User: What is the target?

Advisor: It is an MbcA/ParS/Xre antitoxin family protein from Burkholderiales, or possibly one domain of it.

User: Here is the target: MLNSRDPKKEQLAALRAEVVRMVAESGNPEGFDPDSWLQQWLSSPNPALGNRQPDSLLDSPDGFQDVLDVLRSMQSGAYR

And here is the starting nanobody: QVQLQESGGGLVQPGGSLRLSCAASGSIADIKEMGWYRQTPGNQRELVATINAFGIPKYADSLKGRFTISRENAENTVYLQMNSLKPEDTAIYYCKYIIGGDDGRAYDYWGQGTQVTVSS

Backbone model:
């Protein structure tokens, strides 16, 4: 039986929390669904990760950190 | 490097609708923001709408409710749905992408523009 408390589930919760935080800092995001957004983002090839899907990198601490770093870089308002 | 292809402009009657598209191709690693701006002769380019990497839109106050910006991540494409068009909306519409580079800086890329004409 798969354990619902595996480390990947904890990593996914941390990524979700970062999305919620960054979106809240972007203003009032009417209609934003963090769960749907994150699922689509994790399953989509990402050029910043060499066109790998982010969810394929979550099985190691180094891969998780790479994904988290890419996610955090998406908060582009700080660079203007 | 990065190439922007705009489409969807044209001639439309007042009250009509148009949907603008702008697709990016080339070395696209890190899209920070996509947007639409418009310009009439003799005037500065003005903001219409932007959408950030999370899909959060922002609109010029005078256009909210008539125009909708959206993005398609799989195609690196931004759209502008323009409804209830008025002659005052006649302008050249430019898409703009802000893309992160390998040097850690963000760079602006502009399309060539597409004419929208709303004739009375």
């Amino acid at each position: 039986m798969l354990n619902s408390r595996d480390p990947k589930k904890e990593q996914l919760a941390a990524l979700r929390a970062e999305v919620v935080r960054m979106v809240a800092e972007s203003g009032n995001p009417e209609g934003f669904d963090p769960d749907s957004w994150l699922q689509q983002w994790l399953s989509s090839p990402n050029p910043a990760l060499g066109n790998r899907q982010p969810d394929s990198l979550l099985d190691s601490p180094d891969g998780f950190q790479d994904v988290l770093d890419v996610l955090r870089s998406m908060q582009s308002g700080a660079y203007r | 490097q990065v190439q922007l292809q705009e489409s969807g402009g044209g001639l439309v009657q007042p009250g009509g609708s148009l949907r603008l598209s702008c697709a990016a191709s080339g070395s696209i690693a890190d899209i920070k923001e996509m947007g639409w701006y418009r310009q009439t002769p003799g005037n500065q380019r003005e903001l219409v709408a932007t959408i950030n990497a999370f899909g959060i839109p922002k609109y010029a106050d005078s256009l909210k409710g008539r125009f909708t910006i959206s993005r398609e991540n799989a195609e690196n494409t931004v759209y502008l749905q323009m409804n209830s068009l008025k002659p005052e909306d006649t302008a050249i519409y430019y898409c703009k992408y802000i893309i992160g580079g390998d040097d850690g800086r963000a760079y602006d890329y502009w399309g060539q523009g597409t004419q929208v004409t709303v004739s009375s």

Where is the site?

Advisor: Numbering sequentially along each chain, with no antibody scheme, it spans helical target residues such as Val19, Met22, Val23, Ser26, Trp37, Trp41 and Met74, and loops around Pro29, Pro47 and Tyr79. The starting nanobody has no reliable placement on the target. All structures and outcomes here come from computation, not experiment.

User: In the first trial, does K32W/I98R give better affinity?

Advisor: Yes, far better predicted affinity, making this the working design. The nanobody now docks, with its CDR1 Trp32 against target Ser73, Met74 and Gly77, while Arg98 in CDR3 finds no consistent partner. A broad ring plausibly suits that patch better than charged lysine, though neither replacement is tested alone.

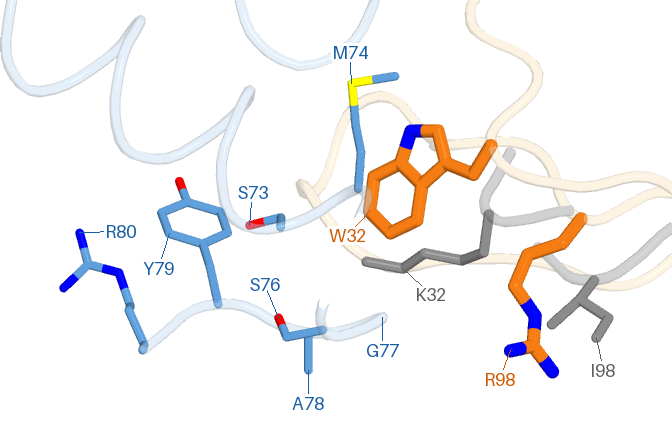
K32W/I98R near target Ser73, Met74 and Gly77, with old side chains gray, new ones orange and target residues blue. Throughout, dashed lines are the polar contacts of just the one model drawn; a bond that most other predictions lack is treated as absent in the text.

User: Does N52T/I56V make it stickier?

Advisor: No, far less sticky in the prediction, with no dependable pose. In the working design's CDR2, Asn52 hydrogen-bonds to target Ser26, and Ile56 rests on Val23, Ser26 and Gly27. Both replacements are shorter and may fall out of reach.

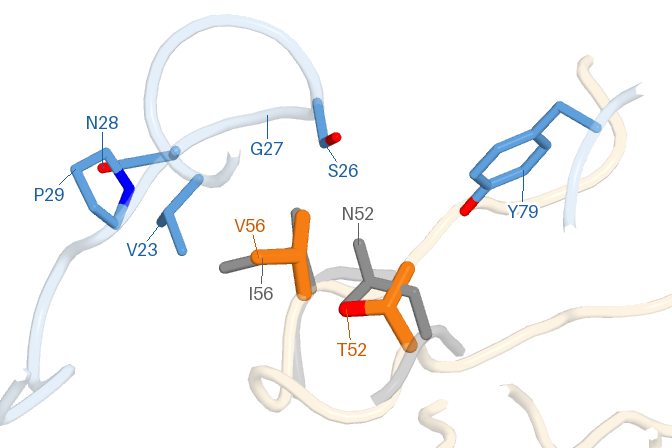
N52T/I56V near target Val23, Ser26 and Gly27.

User: Would A53N/G101D tighten or loosen the grip?

Advisor: Loosen it greatly, the model predicts, leaving the placement uncertain. The binder's Ala53 makes a backbone hydrogen bond to target Trp37, and its CDR3 Gly101 grazes Pro47 and Ala48. Larger polar groups may fit poorly beside these mostly nonpolar residues.

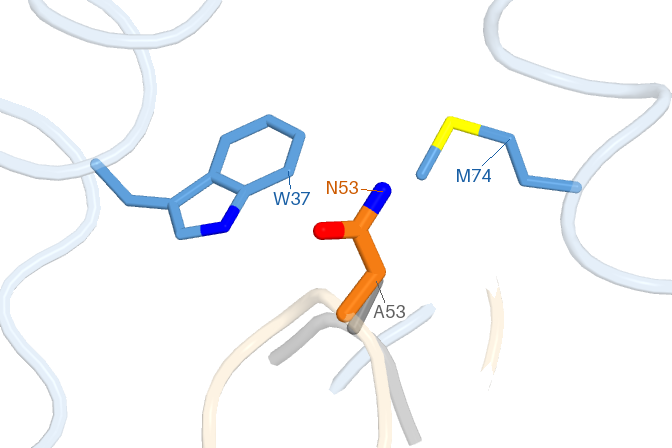
A53N near target Trp37 and Met74.

User: Does F54M/G101S improve affinity?

Advisor: No, computed affinity is far poorer, and no clear pose emerges. Phe54 in CDR2 sits in a hydrophobic cluster of target Val19, Met22, Val23, Phe32 and Trp37. Flexible methionine may fill it less well than a flat ring, although serine at binder position 101 could also contribute.

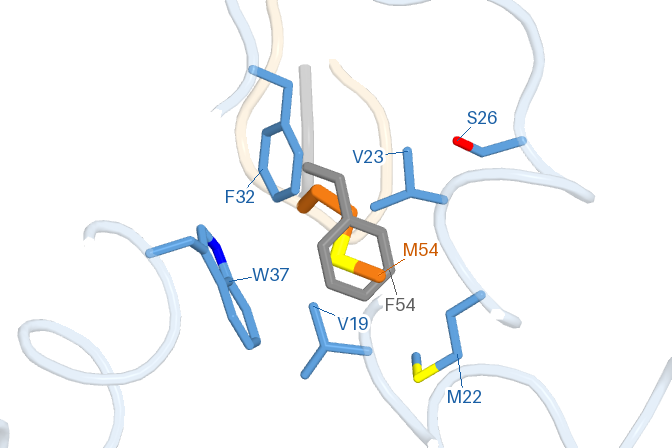
F54M among target Val19, Met22, Val23, Phe32 and Trp37.

User: Is it stickier with A53L/F54I?

Advisor: No, it is predicted to be much less sticky, without a settled position. Leucine may crowd the binder's backbone bond to target Trp37, while branched isoleucine gives up the ring's shape. Hydrophobicity alone seems insufficient here.

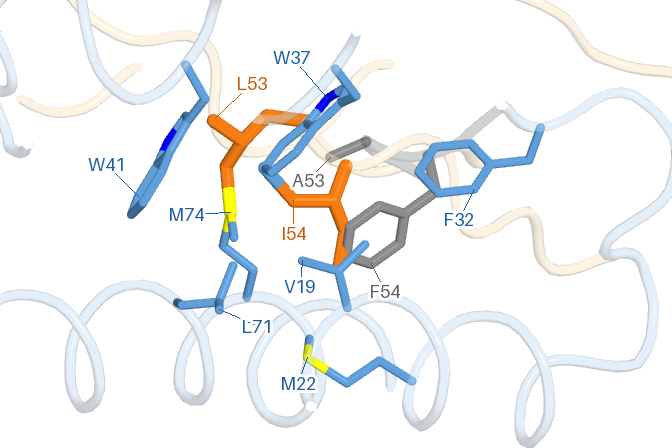
A53L/F54I near target Met22, Phe32 and Trp37.

User: What does W32L/N52Q/I56N/K58Y do to the grip?

Advisor: It loosens the modelled grip sharply, and docking becomes unreliable. The binder trades away its ring against target Met74, lengthens its hydrogen-bond partner for Ser26 and turns polar beside Val23. Its Lys58 only brushes Ser26 to begin with, but the effects cannot be separated.

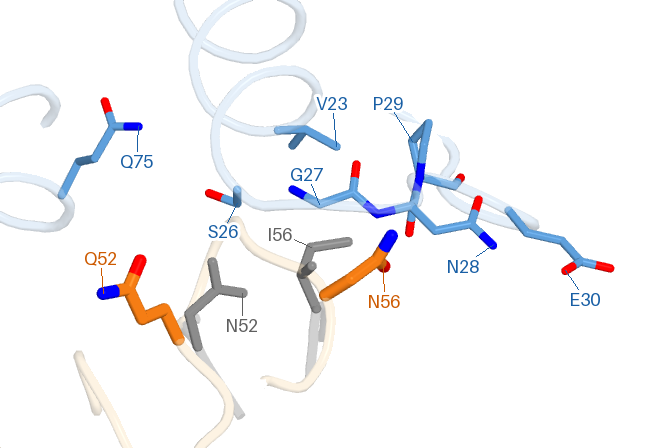
I56N/N52Q laid onto the earlier design's pose, near target Val23, Ser26 and Gly27.

User: Does A29R/I56F/G100V/D102R give better affinity?

Advisor: No, poorer predicted affinity, in a shifted pose. The binder's Phe56 extends its packing to target Pro29 and Phe32, and its Val100 meets Ser76. However, binder positions 29, 30 and 102 all leave target Pro47, and Asn52 loses its bond to Ser26. The new contacts apparently do not compensate.

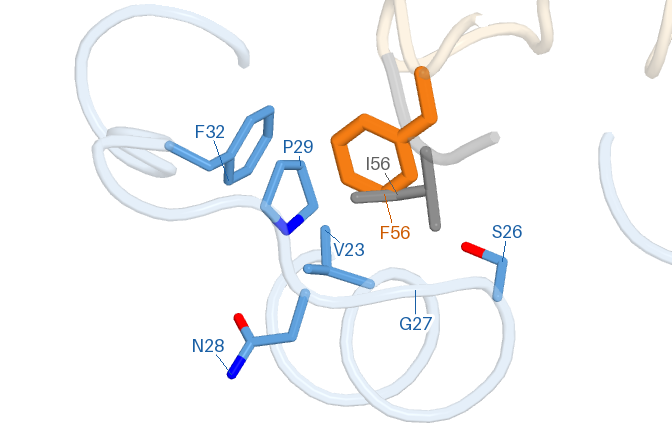
I56F near target Val23, Ser26, Pro29 and Phe32.

User: Does W32Y/N52A make it stickier?

Advisor: No, far less sticky by prediction, with no trustworthy pose. Tyrosine offers a smaller ring to target Met74 and its neighbors, and an alanine side chain cannot hydrogen-bond to Ser26. Either loss could matter.

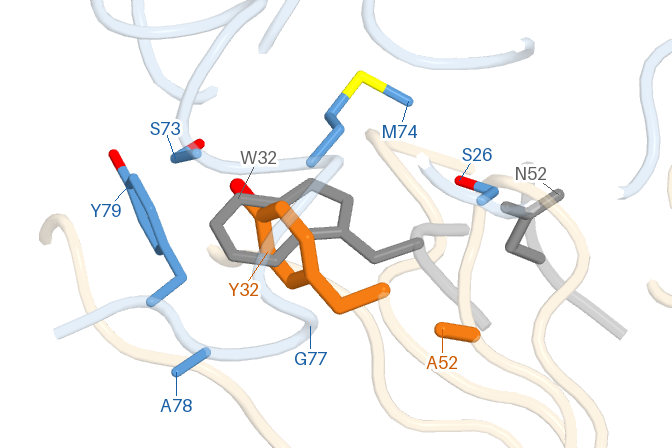
W32Y/N52A near target Ser26, Ser73 and Met74.

User: Would A29V/G101F tighten or loosen the grip?

Advisor: Loosen it greatly, according to the model. Yet the binder's Val29 lies against target Pro47 as alanine does, its Phe101 still only skims Pro47 and Ala48, and its Asp102 gains a backbone hydrogen bond with Pro47. The contacts do not explain the drop.

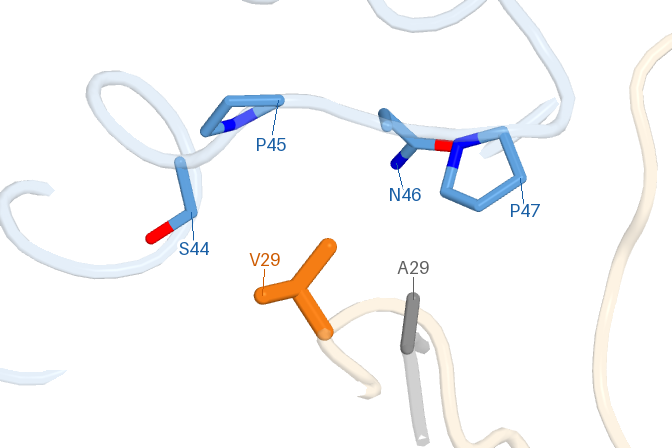
A29V beside target Asn46 and Pro47.

User: Does A29W/F54H improve affinity?

Advisor: No, expected affinity is far poorer, and the pose is unresolved. Tryptophan may be too bulky where the binder's Ala29 meets target Pro47, and histidine is smaller and more polar than phenylalanine, probably a poor match for the hydrophobic cluster.

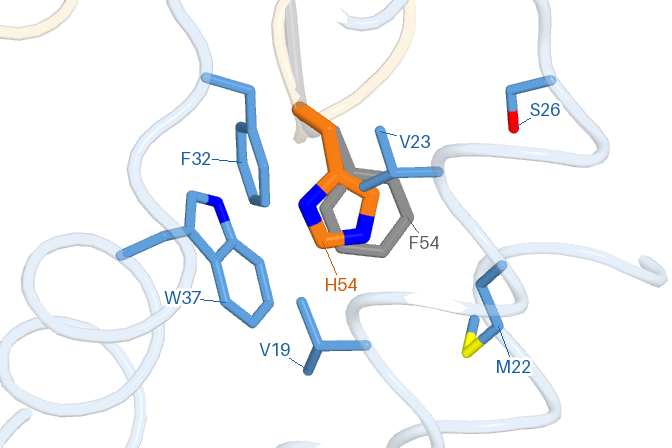
F54H laid onto the earlier design's pose, among target Val19, Met22, Phe32 and Trp37.

User: Is A53M/I56T/D102T/G104I stickier?

Advisor: No, it is computed to be much less sticky and does not dock convincingly. Methionine adds bulk by target Trp37, and threonine brings a hydroxyl toward Val23. The CDR3 replacements also alter Asp102's packing on target Pro47 and Gly104's faint contact with Ala48 and Tyr79, so the cause stays open.

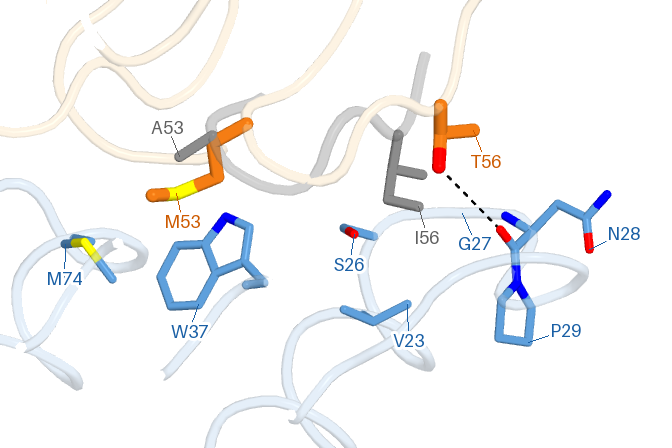
I56T/A53M near target Val23, Ser26 and Trp37.

User: How does F54Y/G100F affect the grip?

Advisor: It greatly loosens the predicted grip, leaving no firm placement. Tyrosine keeps the ring but may bury a hydroxyl in the hydrophobic cluster. Replacing the binder's Gly100, which grazes target Pro47, could also restrict CDR3.

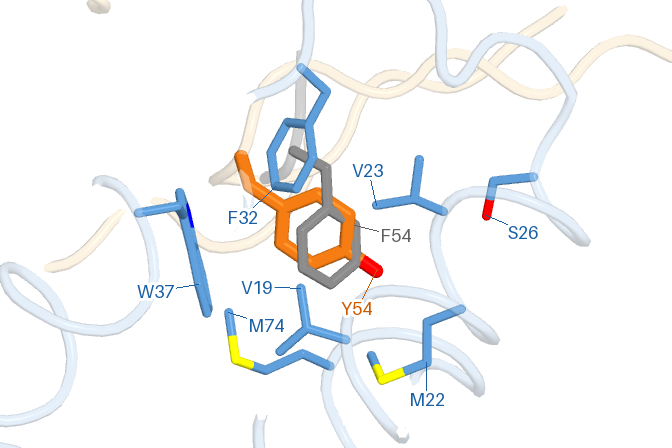
F54Y among target Val19, Met22, Phe32 and Trp37.

User: Does F54L/I56L/G100N/D102L give better affinity?

Advisor: No, far poorer modelled affinity, with no reliable pose. The CDR2 leucines stay nonpolar but reshape the surface meeting target Val23, which may spoil the fit. Both CDR3 replacements alter residues touching target Pro47 and may share the blame.

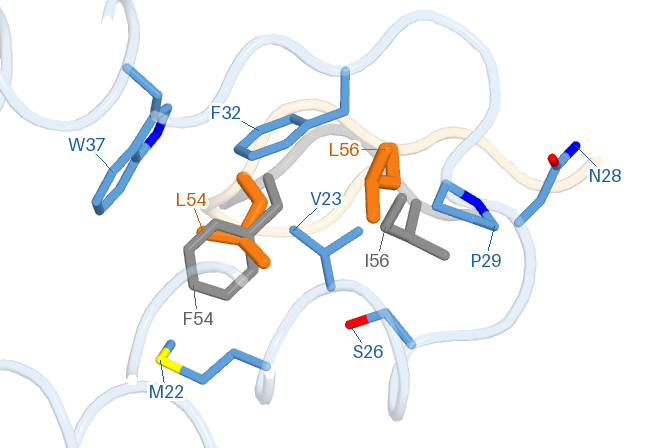
F54L/I56L near target Met22, Val23, Phe32 and Trp37.

User: Does D102E/A106G make it stickier?

Advisor: Yes, stickier in the prediction, and this becomes the working design. The binder's Glu102 packs on target Pro47 as aspartate does, and position 106 has no lasting contact before or after. Meanwhile, its Asp30 exchanges packing on Pro47 for a hydrogen bond to target Trp41, so the benefit may be indirect.

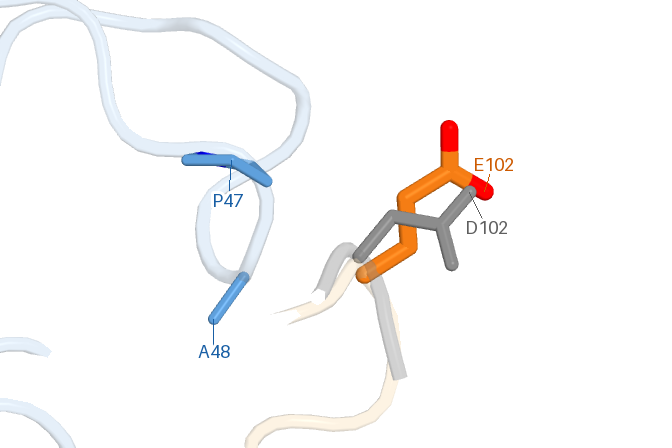
D102E beside target Pro47 and Ala48.

User: Would F54M/R98K tighten or loosen the grip?

Advisor: Loosen it greatly, the model says, though a pose survives. The binder's Met54 retains most of the cluster but misses target Val19. Its Arg98 by now lies against target Gly77, and lysine keeps that contact while adding a hydrogen bond to Gly77's backbone. Poorer filling of the cluster is a plausible, unproven cause.

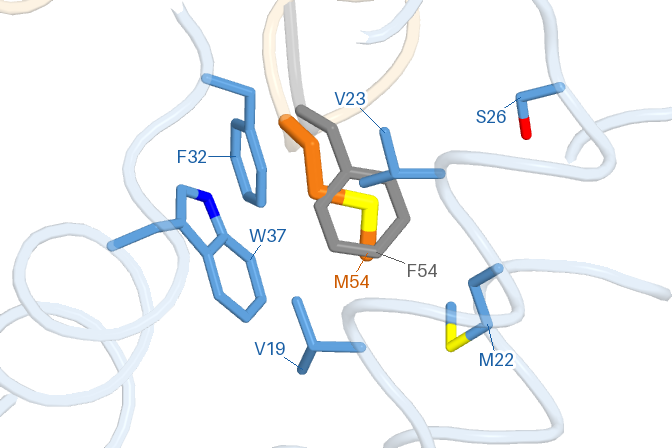
F54M among target Val19, Met22, Val23, Phe32 and Trp37.

User: Does A29G/D30E/M34S/D108F improve affinity?

Advisor: Yes, predicted affinity is better, and this becomes the working design. In CDR3, Phe108 packs on target Tyr79, where aspartate has no steady partner, and Arg98 gains hydrogen bonds to the backbone of target Ser73 and Met74. The binder's Glu30 preserves the bonds to target Trp41 and Asn46, its Ser34 stays off the interface, and its Gly29 and Glu102 ease away from Pro47. The aromatic pairing and backbone bonds may help, but no single replacement can take credit.

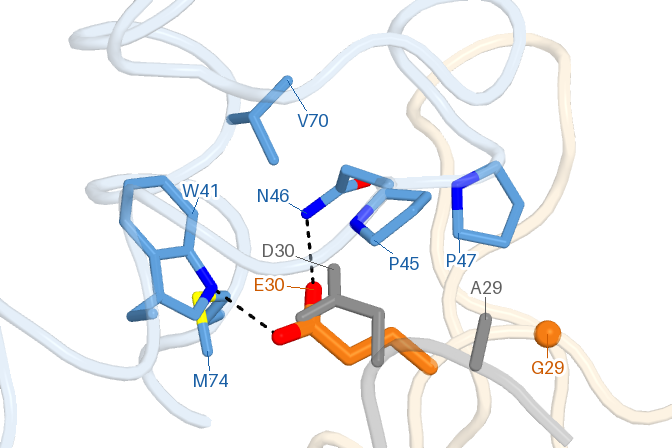
D30E/A29G near target Trp41, Asn46 and Pro47.

User: Is it stickier with E33Y/F54G/I56V/R105D?

Advisor: No, it is predicted to be far less sticky and loses its defined pose. Glycine removes the ring from the cluster, valine trims the neighboring contact, and aspartate reverses the charge of the binder's Arg105, which bonds to target Arg80's backbone. Any of these could hurt, while the binder's Glu33 only brushes target Ser76.

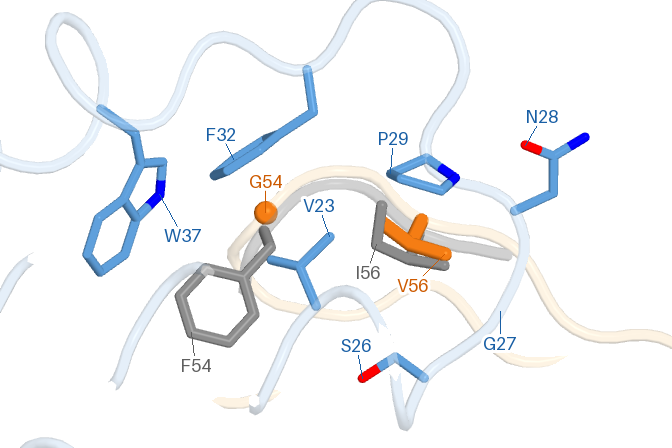
F54G/I56V laid onto the earlier design's pose, near target Val23, Phe32 and Trp37.

User: Which design is best overall?

Advisor: The one carrying K32W/I98R, D102E/A106G and A29G/D30E/M34S/D108F, with a confidently modelled interface and far better predicted binding than the start: QVQLQESGGGLVQPGGSLRLSCAASGSIGEIWESGWYRQTPGNQRELVATINAFGIPKYADSLKGRFTISRENAENTVYLQMNSLKPEDTAIYYCKYRIGGEDGRGYFYWGQGTQVTVSS

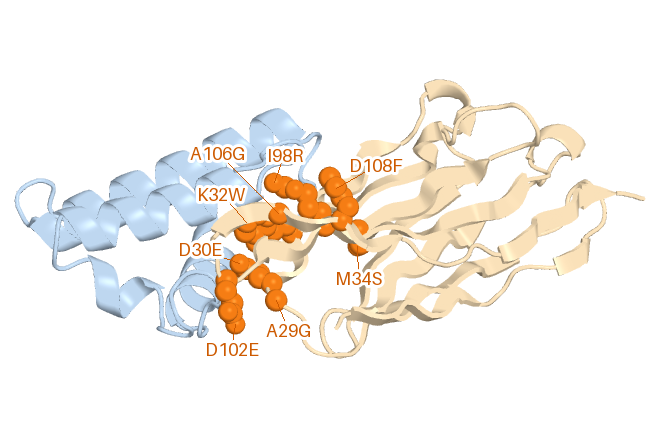
The final complex, with the target pale blue, the binder pale orange and side chains that differ from the start as orange spheres.

User: What does this target want from a binder?

Advisor: In CDR2, the predictions favor Phe54's nonpolar ring in the target cluster of Val19, Met22, Val23, Phe32 and Trp37. Around it, they favor a small Ala53 bonding through its backbone to target Trp37, Asn52 bonding to Ser26, and branched Ile56 covering Val23, Ser26, Gly27 and Pro29.

In CDR1, they favor Trp32's broad ring on target Ser73 and Met74, and acidic Glu30 accepting hydrogen bonds from Trp41 and Asn46. In CDR3, they favor arginines that reach the target backbone, Arg98 to Ser73, Met74, Gln75 and Ala78, and Arg105 to Arg80, plus aromatic Phe108 against Tyr79.

They argue against replacing the binder's Trp32, Asn52, Phe54 or Ile56, even conservatively, and against enlarging its positions 29, 53, 100 and 101. Since every trial combines replacements, each preference remains an inference.